# Side-chain recognition between an antibody Fv and a DUF2442 protein

The target was a DUF2442 domain-containing protein from Bacteroidota.

Target sequence: MEIEVKKVWFADDHIFIQTVSGEERSHPLKWFPKLLNASIDERESYELSPFGIHWEKLDEDLSFEGFFS

Starting Fv, numbered sequentially along each chain: VH: EVQLVQSGAEVKKPGSSVKVSCKASGGTFKKDKFSWVRQAPGQGLEWMGGIIPIFGRANYAQKFQGRVTITADESTSTAYMELSSLRSEDTAVYYCARAAIFRLKKNGSGVSWGQGTLVTVSS VL: NFMLTQPHSVSESPGKTVTISCTRSSGSIGSAGVYWYQQRPGSAPTTVIYRGINRPSGVPDRFSGSIDSSSNSASLTISGLKTEDEADYYCQSVDSGFRYSVFGGGTKLTVL

Folding the sequences together gives this model.
């Protein structure tokens, strides 16, 4: 399966992703204090790459490998 | 810079077990992926299995399922590989390898390798 | 559940360029799960390419990785060959669930 993420969102103190095939994965935000303590605007200011999600202003990134492992 | 230091060489008899340790420093142990790879004399690299300590579960190559147990101890930042029912074919150098899988920018060093542990199985 | 096929050996003269292929038997090669390792005799492997195209700090830029989806293969290219590049090279790929891994059989590079 080729991983292509179409949606990223935050709910219930978790960060979620959804692939184009509809698969969903999540992590508890407590694993990532920079995201846990960020404002809504900071959380939504990310860029996607083939490898993960990047928050330049927070100096944070999350790999898709971590979500699908 | 992540450094991995493995336990020393071992000589074992057929039918026994060996447990090799891999102590990590300089990384975020529980969020790292630790893999075990062996190399028999004159042969290539062979993946045995791996663990991500924060998830607490290991995955094993089919060939080793049932004989290998991979664990991690977060309090000592040490990963372990135990191989049971040893045979002469298990004589190899056993490597641990570590990658940061949650963070993409962490370390820029790719995969870090331990120095290797020679396990010799002989009568 | 899949295999990675590498040429057994390659050779080339100093200053020239070689490409080492790594072809995946089933499932997509996918750049996120492709790694290349160099191993000199008597030494542990070292990483020269991770996640398809990235070089670790300290690896010369004459080492580059690429992915060809049409042939379902990855390649390691070494330009400006030096005698110190003489080593065994292994590719590694992970399954789509990122739980299992496979190494290629290895390629012996000789620099003549």
């Amino acid at each position: 399966m080729e991983i292509e993420v179409k949606k990223v969102w935050f709910a219930d103190d978790h960060i979620f992703i959804q692939t184009v095939s509809g698969e969903e994965r999540s992590h508890p935000l407590k694993w990532f204090p920079k995201l846990l303590n960020a404002s809504i605007d900071e959380r939504e200011s990310y860029e996607l790459s083939p490898f993960g999600i990047h928050w330049e202003k927070l100096d944070e990134d999350l790999s898709f490998e971590g979500f699908f492992s | 810079e992540v450094q991995l230091v493995q336990s020393g060489a071992e000589v074992k008899k057929p039918g026994s077990s060996v447990k090799v340790s891999c102590k990590a420093s300089g990384g975020t142990f529980k969020k790292d992926k630790f893999s075990w790879v062996r190399q028999a004399p004159g042969q290539g690299l062979e993946w045995m299995g791996g663990i991500i300590p924060i998830f607490g579960r290991a995955n094993y190559a089919q060939k080793f399922q049932g004989r290998v147990t991979i664990t991690a101890d977060e309090s000592t930042s040490t990963a372990y590989m135990e191989l049971s029912s040893l045979r002469s074919e298990d004589t190899a150098v056993y490597y641990c390898a570590r990658a940061a899988i949650f963070r993409l920018k962490k370390n820029g060093s790719g995969v870090s390798w331990g120095q290797g542990t020679l396990v010799t199985v002989s009568s | 559940n899949f295999m990675l096929t590498q040429p057994h050996s390659v050779s080339e003269s100093p200053g020239k360029t070689v490409t080492i292929s790594c072809t995946r038997s089933s499932g997509s090669i996918g750049s996120a799960g492709v790694y290349w390792y160099q191993q000199r005799p008597g030494s542990a492997p070292t990483t020269v390419i991770y996640r398809g195209i990235n070089r670790p700090s300290g690896v010369p830029d004459r080492f580059s990785g690429s992915i060809d989806s049409s042939s379902n293969s990855a390649s390691l290219t070494i330009s400006g060959l030096k005698t110190e590049d003489e080593a065994d090279y292994y590719c590694q790929s992970v399954d789509s669930g990122f739980r299992y891994s496979v190494f290629g059989g290895g390629t012996k590079l000789t620099v003549l």

All structures and binding effects described here were computed, and would need experiments to confirm them.

## The heavy-chain CDR-H3 loop and light-chain CDR-L3

The first mutant carried heavy-chain I101→N in CDR-H3, which was predicted to bind more weakly than the starting Fv. The isoleucine had rested against target E65 while its backbone hydrogen-bonded to target S63. The asparagine mutant could not be placed reliably on the target, so a need for nonpolar bulk here was only an inference. The starting Fv remained the template, the best design so far and the parent of the next mutant.

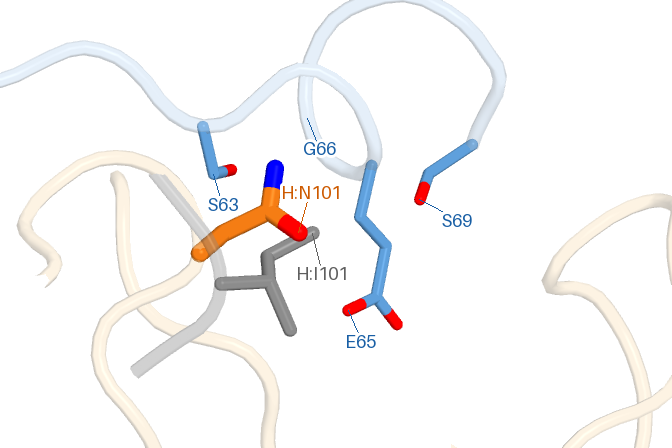
Heavy-chain I101→N is shown with the old side chain in gray, the new one in orange, and target S63, E65, G66 and S69 in blue. Only one of the repeated predictions is pictured each time, with dashes for its possible hydrogen bonds; some don't hold up in repeat predictions, and the text doesn't count them.

Heavy-chain L104→V, in the same loop, left the Fv about as good a binder by prediction. Leucine had touched target F51, H54 and S63 and made a backbone hydrogen bond to target D61, whereas the shorter valine reached only S63. Heavy-chain K105 also lost its backbone bond to D61. New salt bridges, from K105 to target D59 and from light-chain R51 to target E65, may have compensated. The template was unchanged.

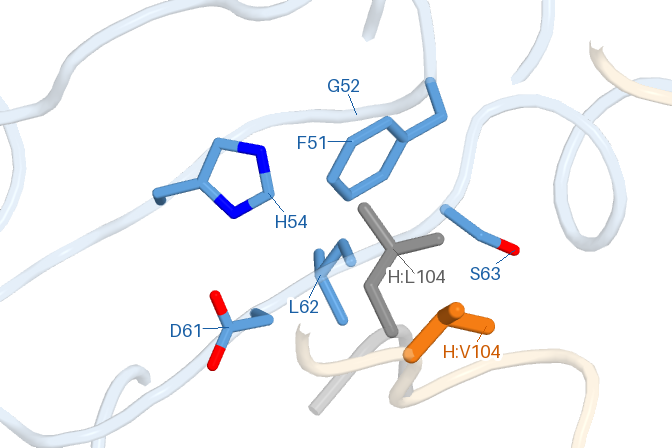
Heavy-chain L104→V is shown among target F51, H54, D61 and S63.

The expected effect on affinity of light-chain F98→V, in CDR-L3, was negligible. The ring had lain against target I3, E65 and F68, and valine held none of these contacts. Heavy-chain K33 lost its salt bridge to target E65, while light-chain R99 gained a hydrogen bond to the backbone of target S69. The ring thus seemed less important than its contacts suggested, but valine was not adopted.

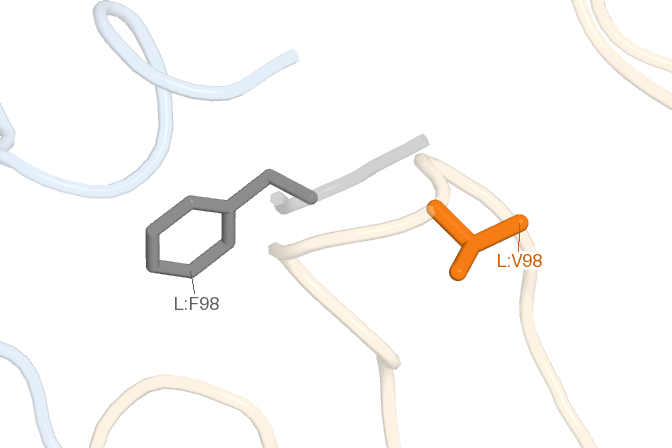
Light-chain F98→V is shown with the old binder laid onto the new pose and no target residue near enough to draw.

Set against the template, heavy-chain K105→H in CDR-H3 roughly matched it in predicted binding. Lysine had leaned on target D61 and bonded to it through the backbone, while histidine met target H54 instead. One contact apparently substituted for another, and lysine stayed.

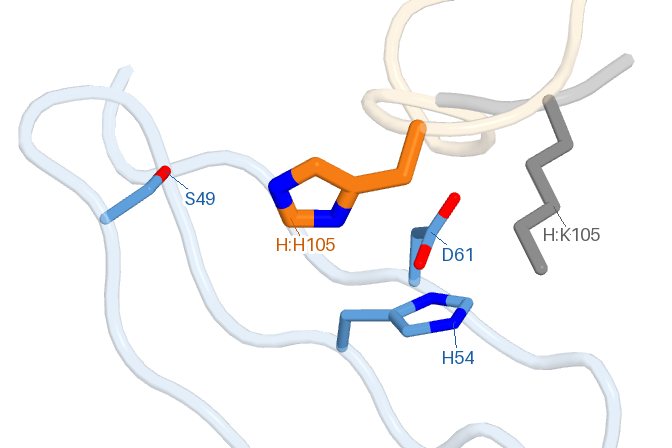
Heavy-chain K105→H is shown near target S49, H54 and D61, with the old binder laid onto the new pose.

In terms of modelled binding, heavy-chain K105→G was neither a gain nor a loss, and it was not kept. Glycine made no lasting contact, and heavy-chain R103 lost its hydrogen bond to the backbone of target D59. In exchange, heavy-chain L104 reached target L62, heavy-chain N107 hydrogen-bonded to target D61, and light-chain R51 paired with target E65. Together with the histidine mutant, this suggested that the lysine side chain was dispensable.

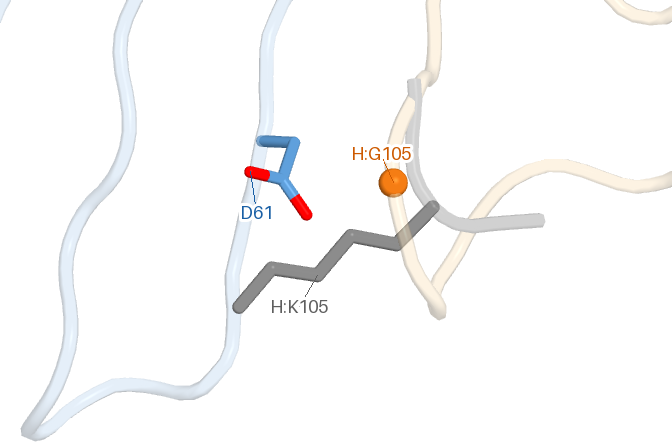
Heavy-chain K105→G is shown beside target D61.

## The light-chain loops and heavy-chain CDR-H2

On the prediction for light-chain S31→T, in CDR-L1, binding would be much the same. Serine had no persistent partner, whereas threonine, with its extra methyl group, touched target F51. Heavy-chain L104 also met target L62. These additions were apparently too modest to matter, and the template stood.

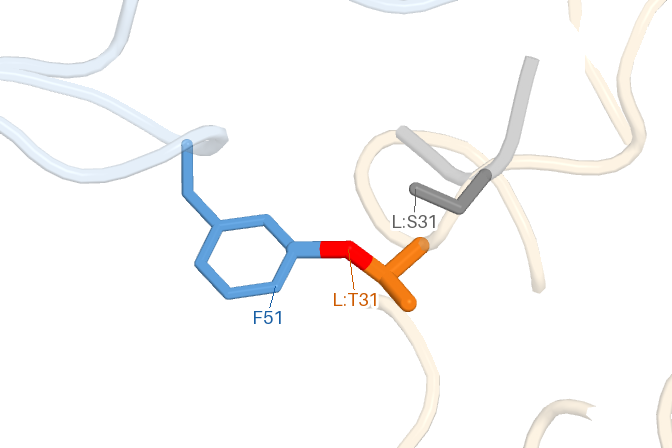
Light-chain S31→T is shown beside target F51.

Light-chain Y35→E, also in CDR-L1, gave an about equally good predicted binder and was not retained. Tyrosine had only grazed target E65, and glutamate formed no stable contact, so little was given up directly. The backbone bond from heavy-chain K105 to target D61 disappeared without evident cost.

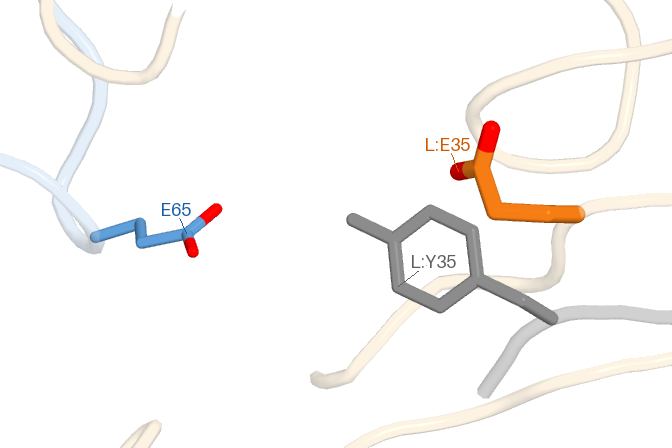
Light-chain Y35→E is shown beside target E65.

No appreciable effect on affinity was expected from light-chain G97→I in CDR-L3. Glycine had brushed target F68 and S69, and the much larger isoleucine still only brushed F68, so its hydrophobic surface probably found little to cover. Heavy-chain K105 lost its hold on target D61. The template kept glycine.

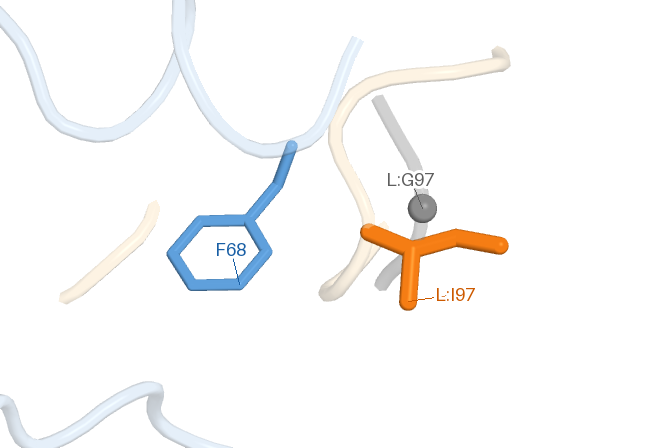
Light-chain G97→I is shown beside target F68.

Heavy-chain R57→Q, in CDR-H2, stood about level with the template in computed binding. Arginine had hydrogen-bonded to the backbone of target S69, while glutamine had no regular partner, and heavy-chain K105 no longer rested on target D61. A bond to the target's terminal residue may have been worth little in competition with water. Arginine remained.

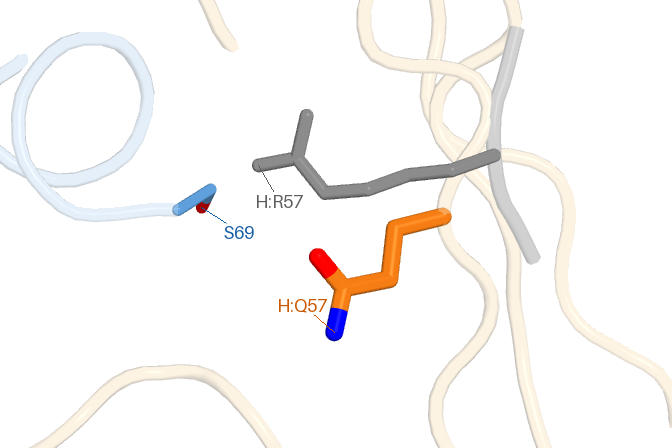
Heavy-chain R57→Q is shown beside target S69.

In terms of predicted binding, light-chain A32→L in CDR-L1 was a large improvement over the template. Alanine had made no sustained contact, but leucine extended to the ring of target F51. Target E65 exchanged its salt bridge with heavy-chain K33 for one with light-chain R51, and heavy-chain K105 stopped leaning on target D61. Similar shifts had occurred in neutral mutants, so covering an aromatic surface with a nonpolar side chain was the likelier source of the gain. This mutant became the template.

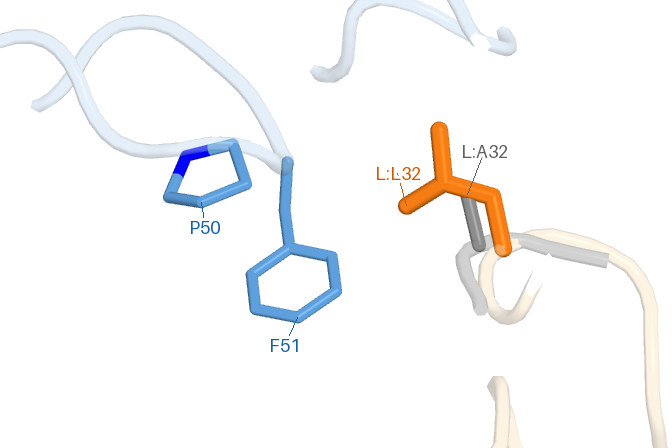
Light-chain A32→L is shown with target P50 and F51.

## Along the heavy-chain CDR-H3 loop

Heavy-chain A99→L was predicted to make binding stronger. Neither residue engaged the target consistently. The salt bridge from heavy-chain K33 to target E65 returned, and the backbone bond from heavy-chain K105 to target D61 was lost. The contacts did not clearly explain the gain, though leucine may have braced the base of the loop. The replacement was carried forward.

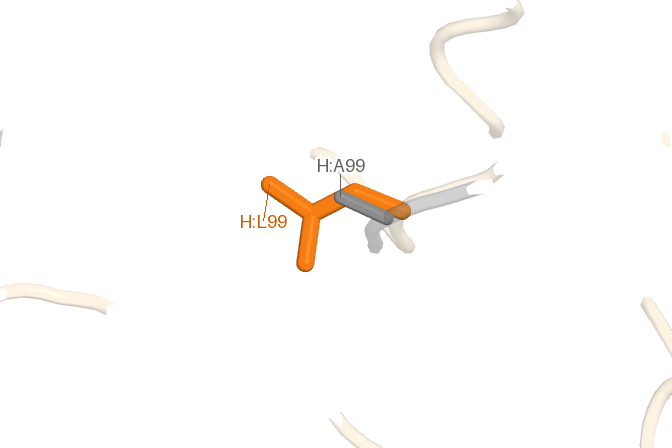
Heavy-chain A99→L is shown with no target residue near enough to draw.

Heavy-chain R103→G left the Fv a weaker predicted binder. Although close to the like charge of target K34, arginine had formed salt bridges with target D59 and D61 and a hydrogen bond to the D59 backbone. Glycine merely skimmed target D61 and S63. Heavy-chain L104 gained target G52 but lost target H54 and its backbone bond to D61. Removing a positive charge from this acidic stretch was the probable cost, and arginine was retained.

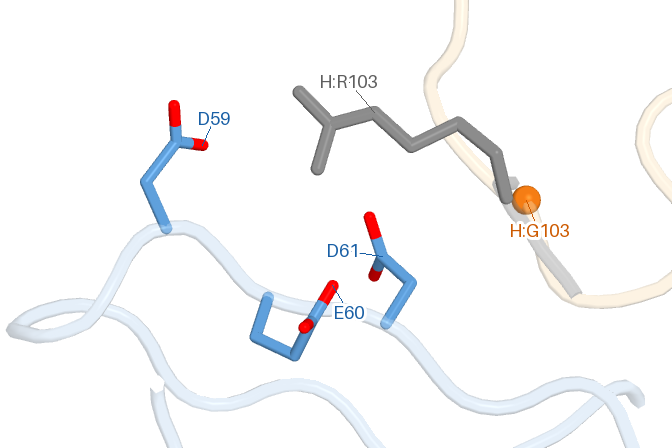
Heavy-chain R103→G is shown with target D59, E60 and D61.

The computed effect on affinity of heavy-chain N107→S was beneficial. Neither asparagine nor serine held a target contact, but other residues shifted. Heavy-chain K106 formed a salt bridge with target D59, heavy-chain K31 met target F32, and heavy-chain L104 traded target H54 for G52. The smaller residue may have let the loop settle more favorably, and it entered the template.

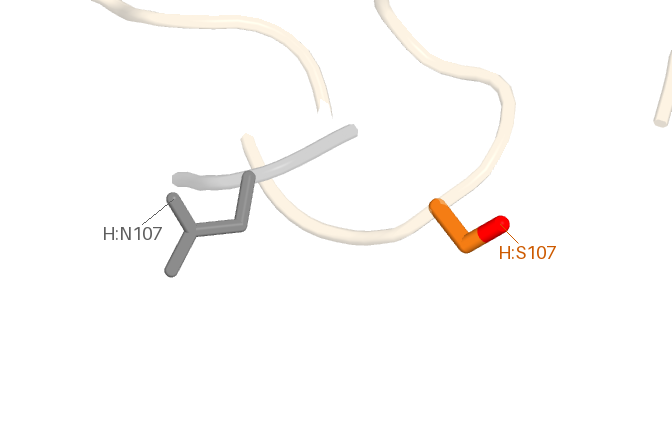
Heavy-chain N107→S is shown with the old binder laid onto the new pose and no target residue in drawing range.

## Hydrophobic and charged positions in CDR-H2, CDR-H3 and CDR-L3

Set against this template, heavy-chain I54→F in CDR-H2 fell far short in predicted binding and was set aside. Both side chains lay against target W31, yet the mutant lost the contacts of light-chain I53 with target F51 and of light-chain F98 with target M1. A differently shaped residue at W31 may have shifted the target's seating across both chains.

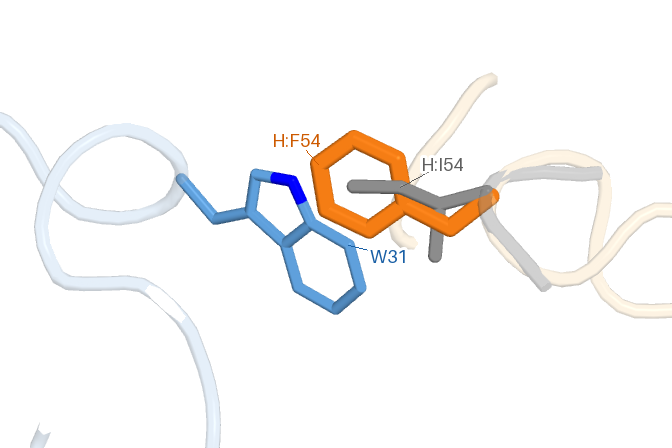
Heavy-chain I54→F is shown beside target W31.

In terms of expected binding, heavy-chain R103→A was a step backward. In this template arginine had paired with target D59, E60 and D61 and bonded to the D59 backbone, whereas alanine scarcely reached target D61 and S63. Since alanine and glycine both fared worse, the missing arginine side chain was a better explanation than glycine's flexibility. The template was unchanged.

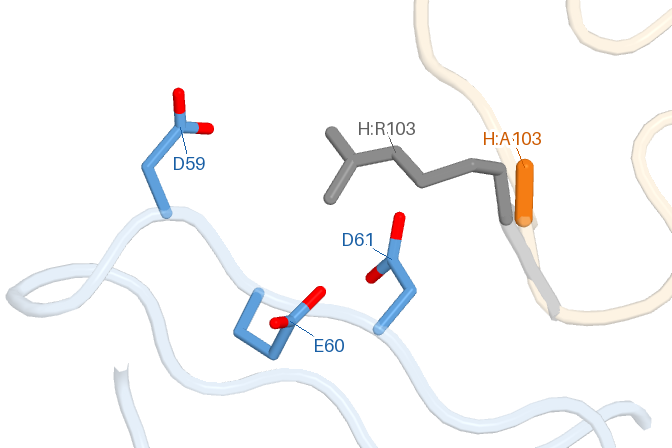
Heavy-chain R103→A is shown with target D59, E60 and D61.

On the prediction for light-chain F98→I, binding would be stronger. Phenylalanine had touched target M1, I3, E65 and F68, while isoleucine kept no durable contact. Light-chain R99 came to rest on target S69, and light-chain R51 left target F51. These changes did not readily explain the gain. Valine had been neutral here in an earlier template, so either the side chain or its surroundings could have made the difference. Isoleucine joined the template.

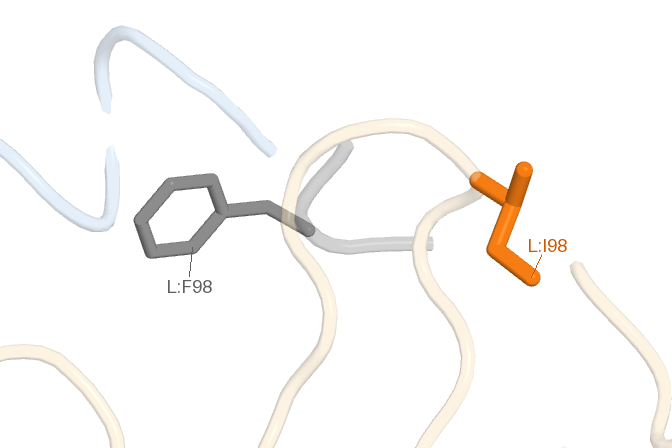
Light-chain F98→I is shown with the old binder laid onto the new pose and no target residue close enough to appear.

Heavy-chain I54→V left the Fv a far weaker binder by prediction and was not adopted. Valine still touched target W31, although heavy-chain K31 lost target F32 and heavy-chain K105 regained its backbone bond to target D61. The contacts alone did not account for so large a drop. With both a larger and a smaller hydrophobic residue disfavored, the site appeared to need the particular shape of isoleucine.

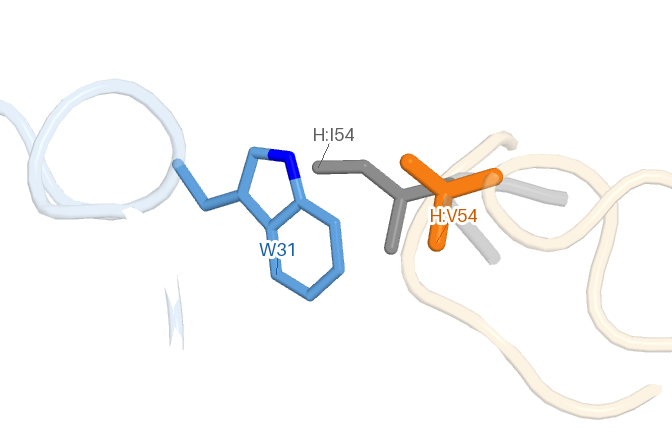
Heavy-chain I54→V is shown beside target W31.

## The assembled interface

The best design of the series combined light-chain A32→L and F98→I with heavy-chain A99→L and N107→S, and was predicted to bind far better than the starting Fv.

Final sequence: VH: EVQLVQSGAEVKKPGSSVKVSCKASGGTFKKDKFSWVRQAPGQGLEWMGGIIPIFGRANYAQKFQGRVTITADESTSTAYMELSSLRSEDTAVYYCARLAIFRLKKSGSGVSWGQGTLVTVSS VL: NFMLTQPHSVSESPGKTVTISCTRSSGSIGSLGVYWYQQRPGSAPTTVIYRGINRPSGVPDRFSGSIDSSSNSASLTISGLKTEDEADYYCQSVDSGIRYSVFGGGTKLTVL

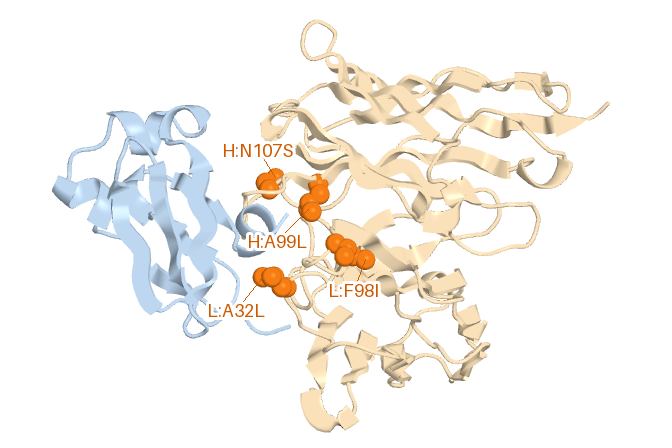
The whole final complex is shown with the target in pale blue, the binder in pale orange, and the side chains that differ from the start as orange spheres.

The predictions favored well-fitted aliphatic side chains on the target's aromatic residues: leucine at light-chain 32 against target F51, and isoleucine at heavy-chain 54 against target W31. They also favored arginine at heavy-chain 103, facing the target's acidic D59, E60 and D61, and isoleucine over asparagine at heavy-chain 101, beside target E65. In the final model, the backbones of heavy-chain I101, F102 and L104 bonded to the target strand bearing D61 and S63. Heavy-chain F55 and F102 added aromatic contacts around target H27, though neither was varied.

Away from direct contact, the predictions preferred leucine at heavy-chain 99, serine at heavy-chain 107 and isoleucine at light-chain 98. They were largely indifferent to the replacements tried at heavy-chain 57, 104 and 105 and light-chain 31, 35 and 97. The changes to avoid, on these estimates, were enlarging or trimming heavy-chain I54, stripping the charged side chain from heavy-chain R103, and placing a polar asparagine at heavy-chain 101.